Biochemist: A glutamate sits among aromatic and aliphatic side chains in this site on an ABM domain-containing protein from leotiomyceta. The binder is a nanobody, and each chain is numbered sequentially.

Target: MASLHITWHFAPEHVPTFYEALRPLHEKLVQEKECLYFNVYDIMQQPGVVRLVEIWDCDMKWMAEVQSKKDYYAPFFEATKKISLQPQNIEFMKGVGEFRFMRL

Starting nanobody: QVQLVESGGGLVQAGGSLRLSCAASGFTFSDYSMHWYRQAPGKEREWVAAILALNDETHYADSVKGRFTISRDNAKNTVYLQMNSLKPEDTAVYYCNVFINIDYFTVEEYWGQGTQVTVSS

Predicted structure:
Amino acid sequence: MASLHITWHFAPEHVPTFYEALRPLHEKLVQEKECLYFNVYDIMQQPGVVRLVEIWDCDMKWMAEVQSKKDYYAPFFEATKKISLQPQNIEFMKGVGEFRFMRL
Amino acid sequence: QVQLVESGGGLVQAGGSLRLSCAASGFTFSDYSMHWYRQAPGKEREWVAAILALNDETHYADSVKGRFTISRDNAKNTVYLQMNSLKPEDTAVYYCNVFINIDYFTVEEYWGQGTQVTVSS
């Protein structure tokens, strides 16, 4: 199981542009059977900082070699590269399964 | 091959001005945002300014706002940093930077070798 945070840094006025670029990517991602969870957070204390939280039913090798290479990422990259103030930060995380909970 | 070469650093009196240049090659210059960073002795590298590929929009760190101006010349593949009202605390090695997304998880960061700016009181 691959769990990750991806943090993006924009000027606050460009966050809507990021969401518009993200929308078609999100539609494709949620159709992937390996995608177990996807959410987007605006960091309240840091205007312009946006965090994606993703949980995938696969290992990190599959994410790096298969999922990350899907063609539907390209429009998203083209849009975000024009407005990013810093490289995105990616944190790979190991879930502590004893504490996992989600209320349906 | 991506290559960034800074120039224009030197010794200057407080209150003076310098203009830094960064000549870029090995990528489609106009497609990418360009950045300036600096690193003072014993400190972490800090961001100074950015010029976005989106309409050449500019952004600055609070410590340099109103004193520094970033600009670019797409015909010459060059980004500039005009530094006015220089202070001793601006003393640092200044680096030009570009980052290029390779895929969803991979960003390649390219840096110049840096140019020294020394501001005497």

Structural biologist: The structures and binding effects are all a model's predictions, presumably reasonable but unmeasured. Each nanobody mutant is built on and compared with the reference, the best design so far.

Biochemist: What does p.Val107Thr do in CDR3?

Structural biologist: Val107 rests on the target's Pro87 and Gln88. The edit is predicted to be neutral. Threonine hydrogen-bonds to Gln88, perhaps offsetting the lost packing.

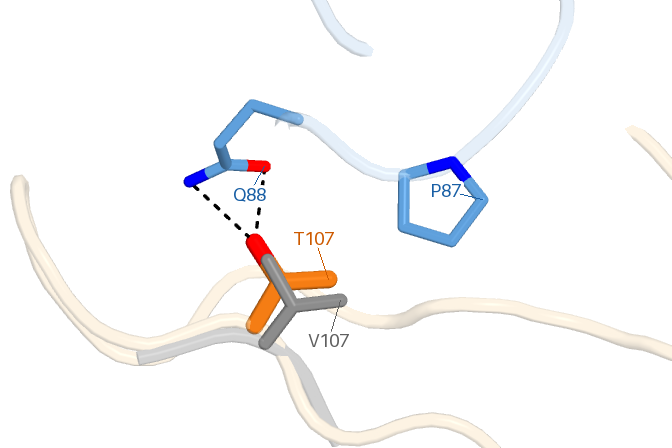
Edit p.Val107Thr, with the old side chain gray, the new one orange, and target Pro87 and Gln88 blue. Dashes in these pictures mark polar contacts in a single prediction; the description keeps to bonds found in a majority of the models.

Biochemist: And p.His59Val in CDR2?

Structural biologist: His59 touches target Leu85. Predicted binding is about the same. Valine keeps that contact, apparently without needing a ring.

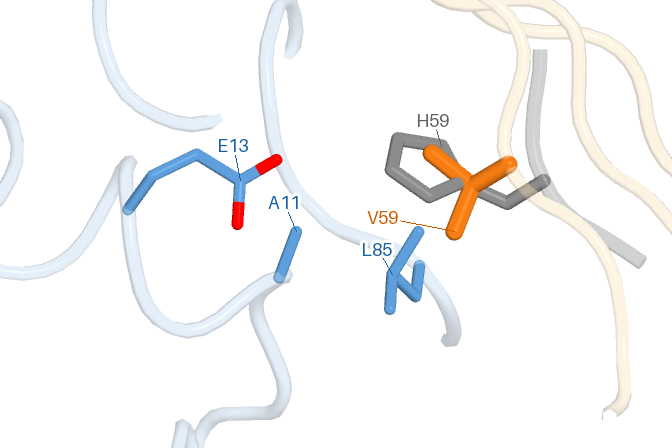
Edit p.His59Val beside target Ala11, Glu13 and Leu85.

Biochemist: What about p.Phe105Ile in CDR3?

Structural biologist: Phe105 lies against target Leu4, Met63, Ser68, Ile90 and Phe92. The mutant comes out ahead in the prediction and becomes the reference. Isoleucine trades Leu4 and Ile90 for Ala64. Its smaller size may let the loop settle: binder Tyr104 gains a backbone hydrogen bond with target Ser68, and binder Asn101 reaches target Phe77.

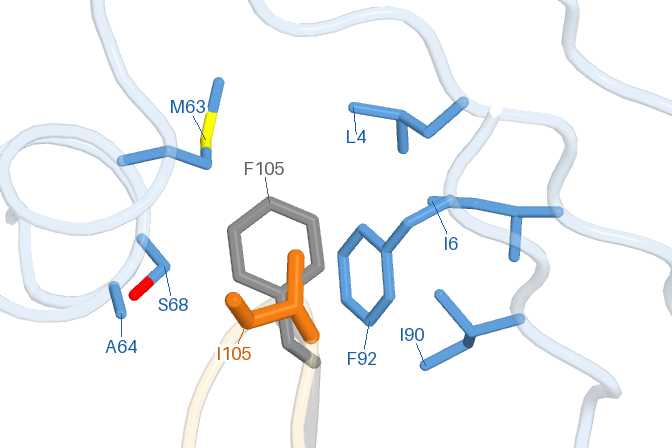
Edit p.Phe105Ile with target Met63, Ala64, Ser68 and Phe92.

Biochemist: How does p.Leu52Val/p.Tyr104Lys fare?

Structural biologist: Leu52, in CDR2, touches target Ile83. Tyr104 contacts target Ile6, Tyr73 and Phe77, and hydrogen-bonds to Ser68 and that glutamate, Glu54. The pair is predicted to bind worse. Valine keeps Ile83, while lysine forms a salt bridge with Glu54 but loses the Ser68 backbone bond. Either edit could be responsible.

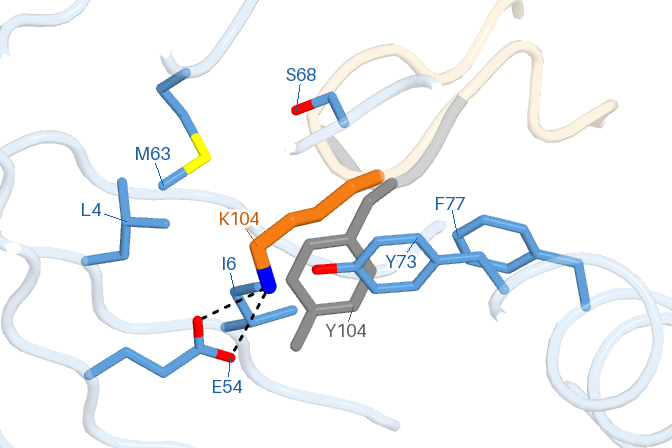
Edit p.Tyr104Lys with target Glu54, Ser68 and Tyr73.

Biochemist: And p.Ser33Asn in CDR1?

Structural biologist: Ser33 hydrogen-bonds to the backbone of target Lys81. This edit is predicted to be deleterious. Asparagine adds a bond to target Ser84, but binder Leu54 loses its backbone bond with target Lys82, and binder Phe99 loses some packing. The larger side chain may displace its neighbours.

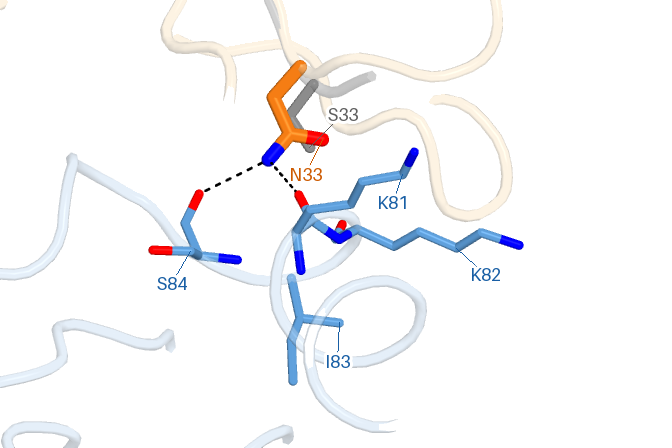
Edit p.Ser33Asn near target Lys81, Lys82 and Ser84.

Biochemist: What about p.Tyr104Lys alone?

Structural biologist: Tyrosine again starts against target Glu54 and the surrounding hydrophobic residues. The prediction comes out level, so the reference stays. Lysine pairs with Glu54, touches target Met63 and Tyr73, and keeps the Ser68 bond. The earlier setback therefore probably reflects p.Leu52Val, alone or in combination.

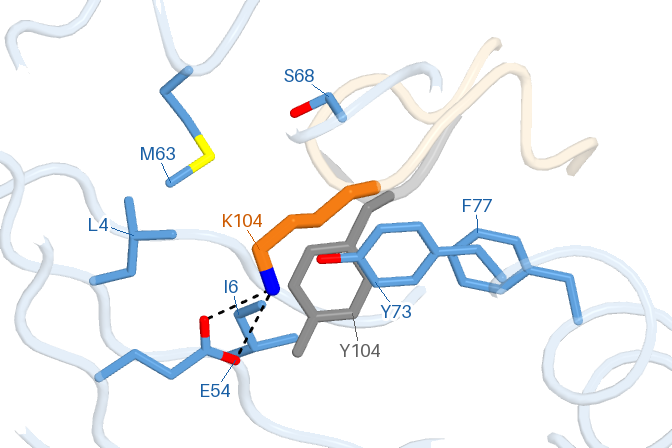
Edit p.Tyr104Lys among target Glu54, Met63, Ser68 and Tyr73.

Biochemist: And p.Leu52Ala?

Structural biologist: Leucine leans on target Ile83. The mutant is predicted to bind far worse. The model cannot place it reliably, so there are no contacts to interpret, but alanine is plausibly too short to cover Ile83.

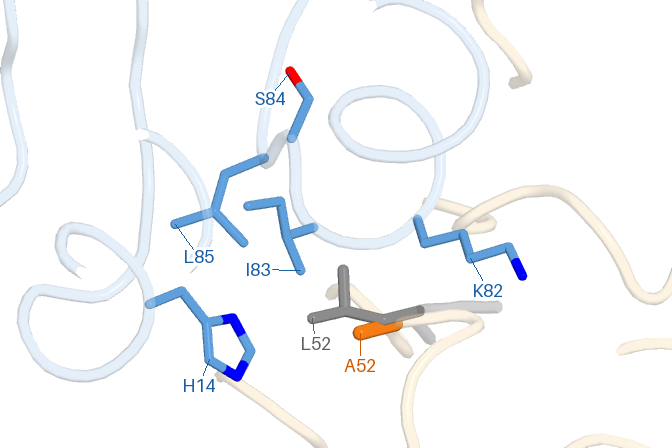
Edit p.Leu52Ala near target Ile83 and Leu85.

Biochemist: What happens with p.Tyr104Val?

Structural biologist: Tyr104 hydrogen-bonds to target Glu54 and Ser68. The mutant comes out behind in the prediction. Valine still touches target Ser68, Tyr73 and Phe77 but makes neither bond. Unlike tyrosine and lysine, it lacks the reach and polar tip that Glu54 seems to require.

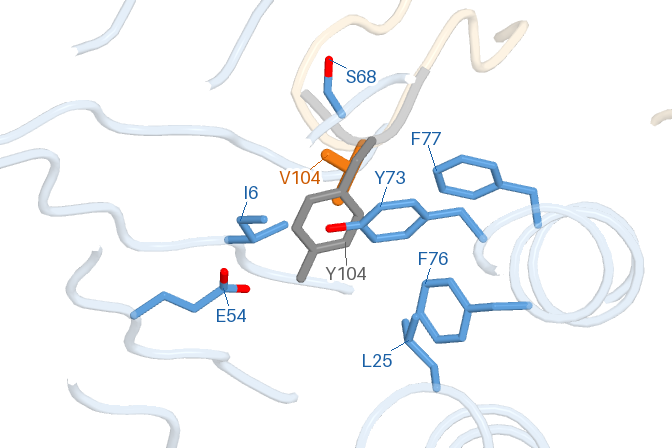
Edit p.Tyr104Val with target Glu54, Tyr73 and Phe77.

Biochemist: And p.Ser33Tyr?

Structural biologist: Serine holds the backbone of target Lys81. The edit is predicted to be strongly deleterious. Tyrosine loses that bond and takes over target Ser84 and Gln86 from binder Phe99, again suggesting crowding.

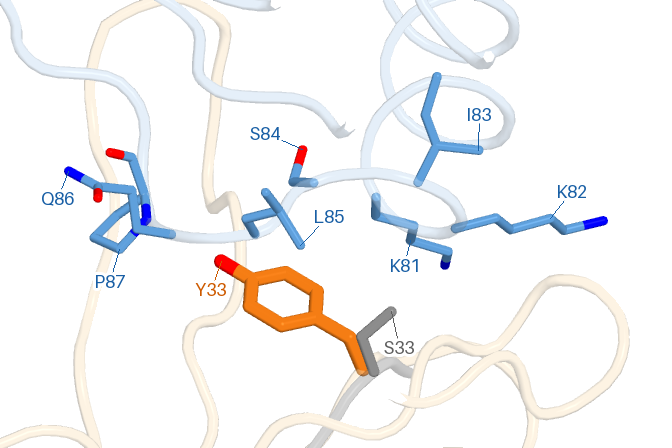
Edit p.Ser33Tyr beside target Lys81, Ser84 and Gln86.

Biochemist: How about its neighbour, p.Tyr32Phe?

Structural biologist: Tyr32 rests against target Lys81. Predicted binding is essentially unchanged. Phenylalanine makes the same contact, so the hydroxyl looks dispensable.

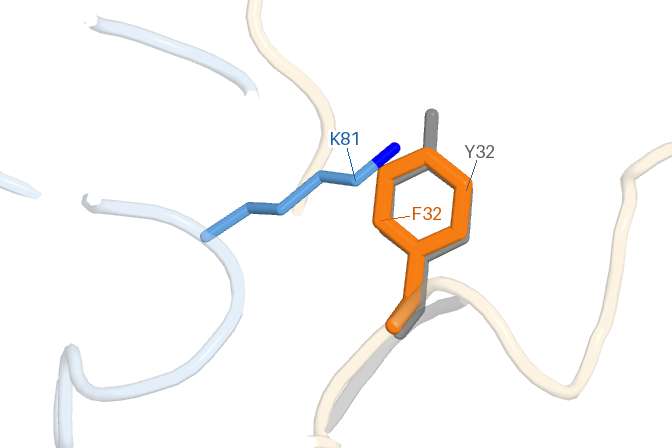
Edit p.Tyr32Phe beside target Lys81.

Biochemist: What does p.Phe99Leu/p.Val107Asn do in CDR3?

Structural biologist: Phe99 covers the target loop from Ser84 to Pro87, and Val107 touches target Gln88. The pair is predicted to bind worse. Leucine reaches only Pro87 and Gln88, while asparagine merely grazes the target. Lost loop coverage is a plausible cause, though the edits are not separated.

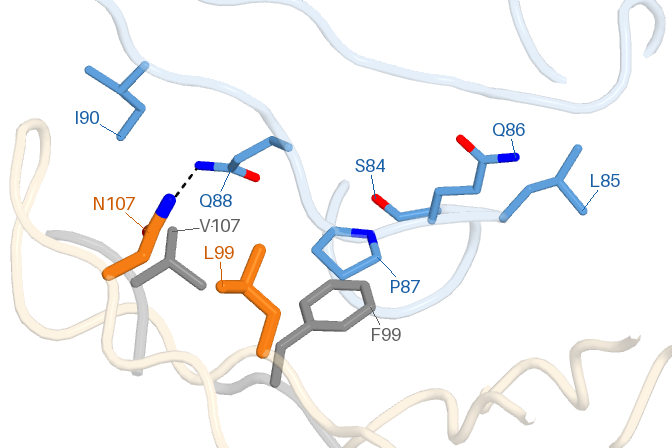
Edits p.Phe99Leu/p.Val107Asn along target Ser84 to Gln88.

Biochemist: And p.Asp103Leu, also in CDR3?

Structural biologist: Asp103 touches target Ser68 and forms a salt bridge with target Lys69. The mutant falls far behind in the prediction. Leucine touches Lys69 but cannot pair with its charge, and binder Tyr104 loses its Ser68 bond. Both losses probably matter.

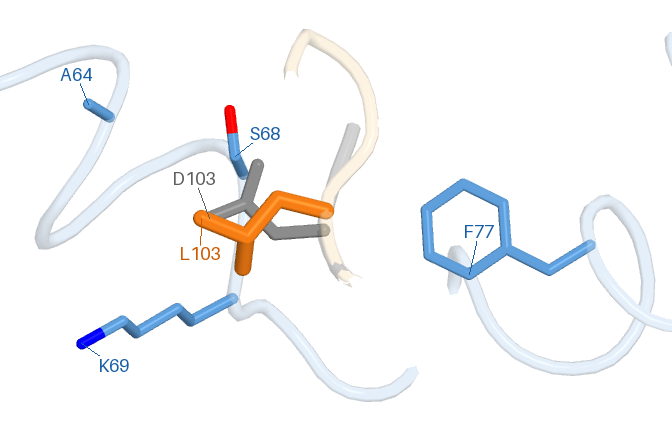
Edit p.Asp103Leu near target Ser68 and Lys69.

Biochemist: What about p.Tyr32His?

Structural biologist: The tyrosine ring lies on target Lys81. This edit is predicted to be neutral. Histidine hardly reaches Lys81, suggesting that this packing contributes little.

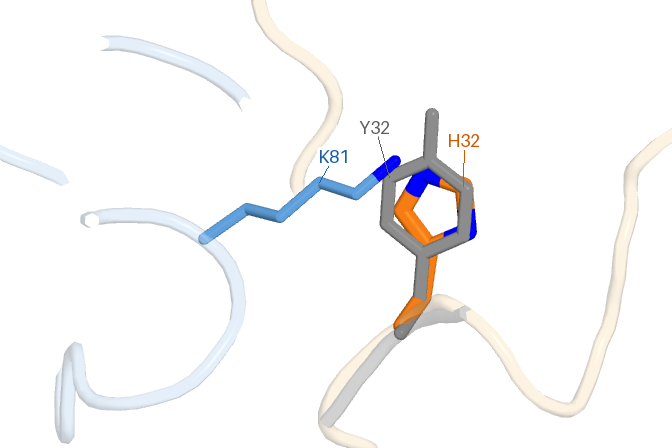
Edit p.Tyr32His beside target Lys81.

Biochemist: How does p.Asn101Ile/p.Tyr104Lys fare?

Structural biologist: Asn101, in CDR3, touches target Phe77 and hydrogen-bonds to Gln88, while Tyr104 bonds to target Glu54 and Ser68. The pair is predicted to be beneficial, and both edits enter the reference. Isoleucine nestles against target Trp8, Phe77, Lys81 and Gln88. Lysine forms its Glu54 salt bridge, though the Ser68 bond goes. Since lysine alone is neutral, isoleucine's hydrophobic packing probably drives the gain, possibly with lysine's help.

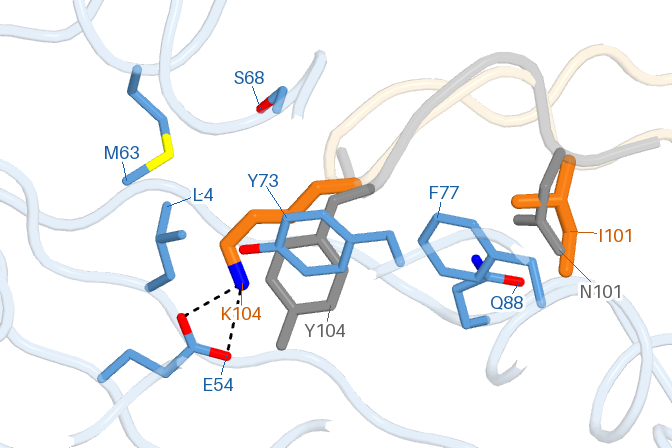
Edits p.Asn101Ile/p.Tyr104Lys with target Glu54, Phe77 and Gln88.

Biochemist: And p.Asp103Gly?

Structural biologist: Aspartate still pairs with target Lys69. The mutant is predicted to bind much worse. Glycine only brushes target Phe77 and Gln88 and may loosen the loop. As with leucine, the missing salt bridge is the likely cost.

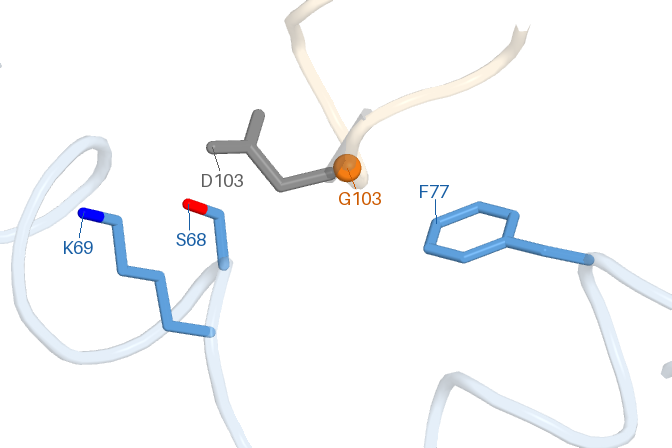
Edit p.Asp103Gly near target Ser68, Lys69 and Phe77.

Biochemist: What does p.Leu54Tyr do in CDR2?

Structural biologist: Binder Leu54 contacts target Lys82 and Ile83, with a backbone hydrogen bond to Lys82. The mutant is predicted to bind better and becomes the reference. Tyrosine keeps those contacts and adds target His14. That extra ring packing presumably outweighs a hydrogen bond lost between binder His35 and target Leu85.

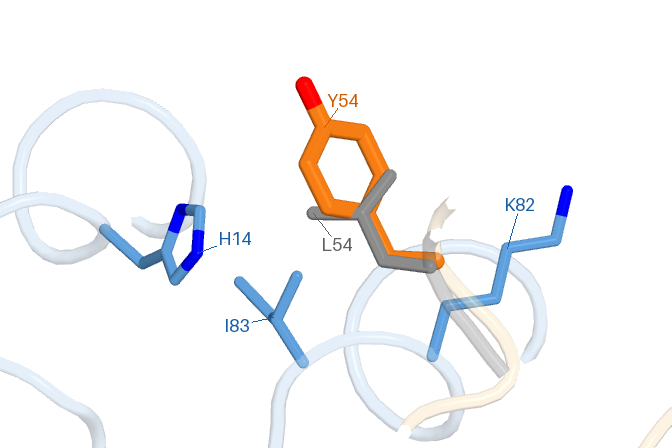
Edit p.Leu54Tyr with target His14, Lys82 and Ile83.

Biochemist: Which design is best overall?

Structural biologist: The one carrying p.Leu54Tyr/p.Asn101Ile/p.Tyr104Lys/p.Phe105Ile. It is predicted to bind far better than the starting nanobody, with a confidently modelled interface.

Its sequence: QVQLVESGGGLVQAGGSLRLSCAASGFTFSDYSMHWYRQAPGKEREWVAAILAYNDETHYADSVKGRFTISRDNAKNTVYLQMNSLKPEDTAVYYCNVFIIIDKITVEEYWGQGTQVTVSS

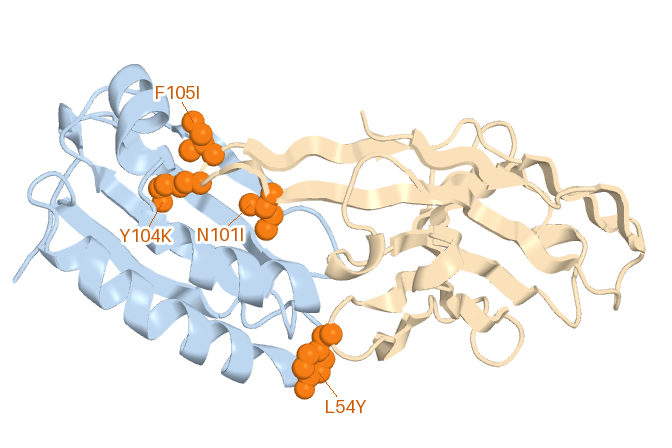
The final complex, with the target pale blue, the binder pale orange and the changed side chains as orange spheres.

Biochemist: So what does this target want from a binder?

Structural biologist: The predictions favor a CDR3 that combines polar anchors with hydrophobic packing. Binder Asp103 pairs with target Lys69, and position 104 needs a long side chain with a polar tip, lysine or tyrosine, to reach target Glu54. Isoleucine suits position 101, against target Trp8 and Phe77, and position 105, against target Ala64 and Phe92. Binder Phe99 covers the target's Ser84 to Pro87 loop and is probably worth keeping. In CDR2, they favor leucine at 52 against target Ile83, and tyrosine at 54 reaching target His14.

Binder positions 32, 59 and 107 tolerate the single edits tried. The changes to avoid, by these predictions, are enlarging Ser33, shortening Leu52, removing the charge at 103 and putting a short nonpolar side chain at 104.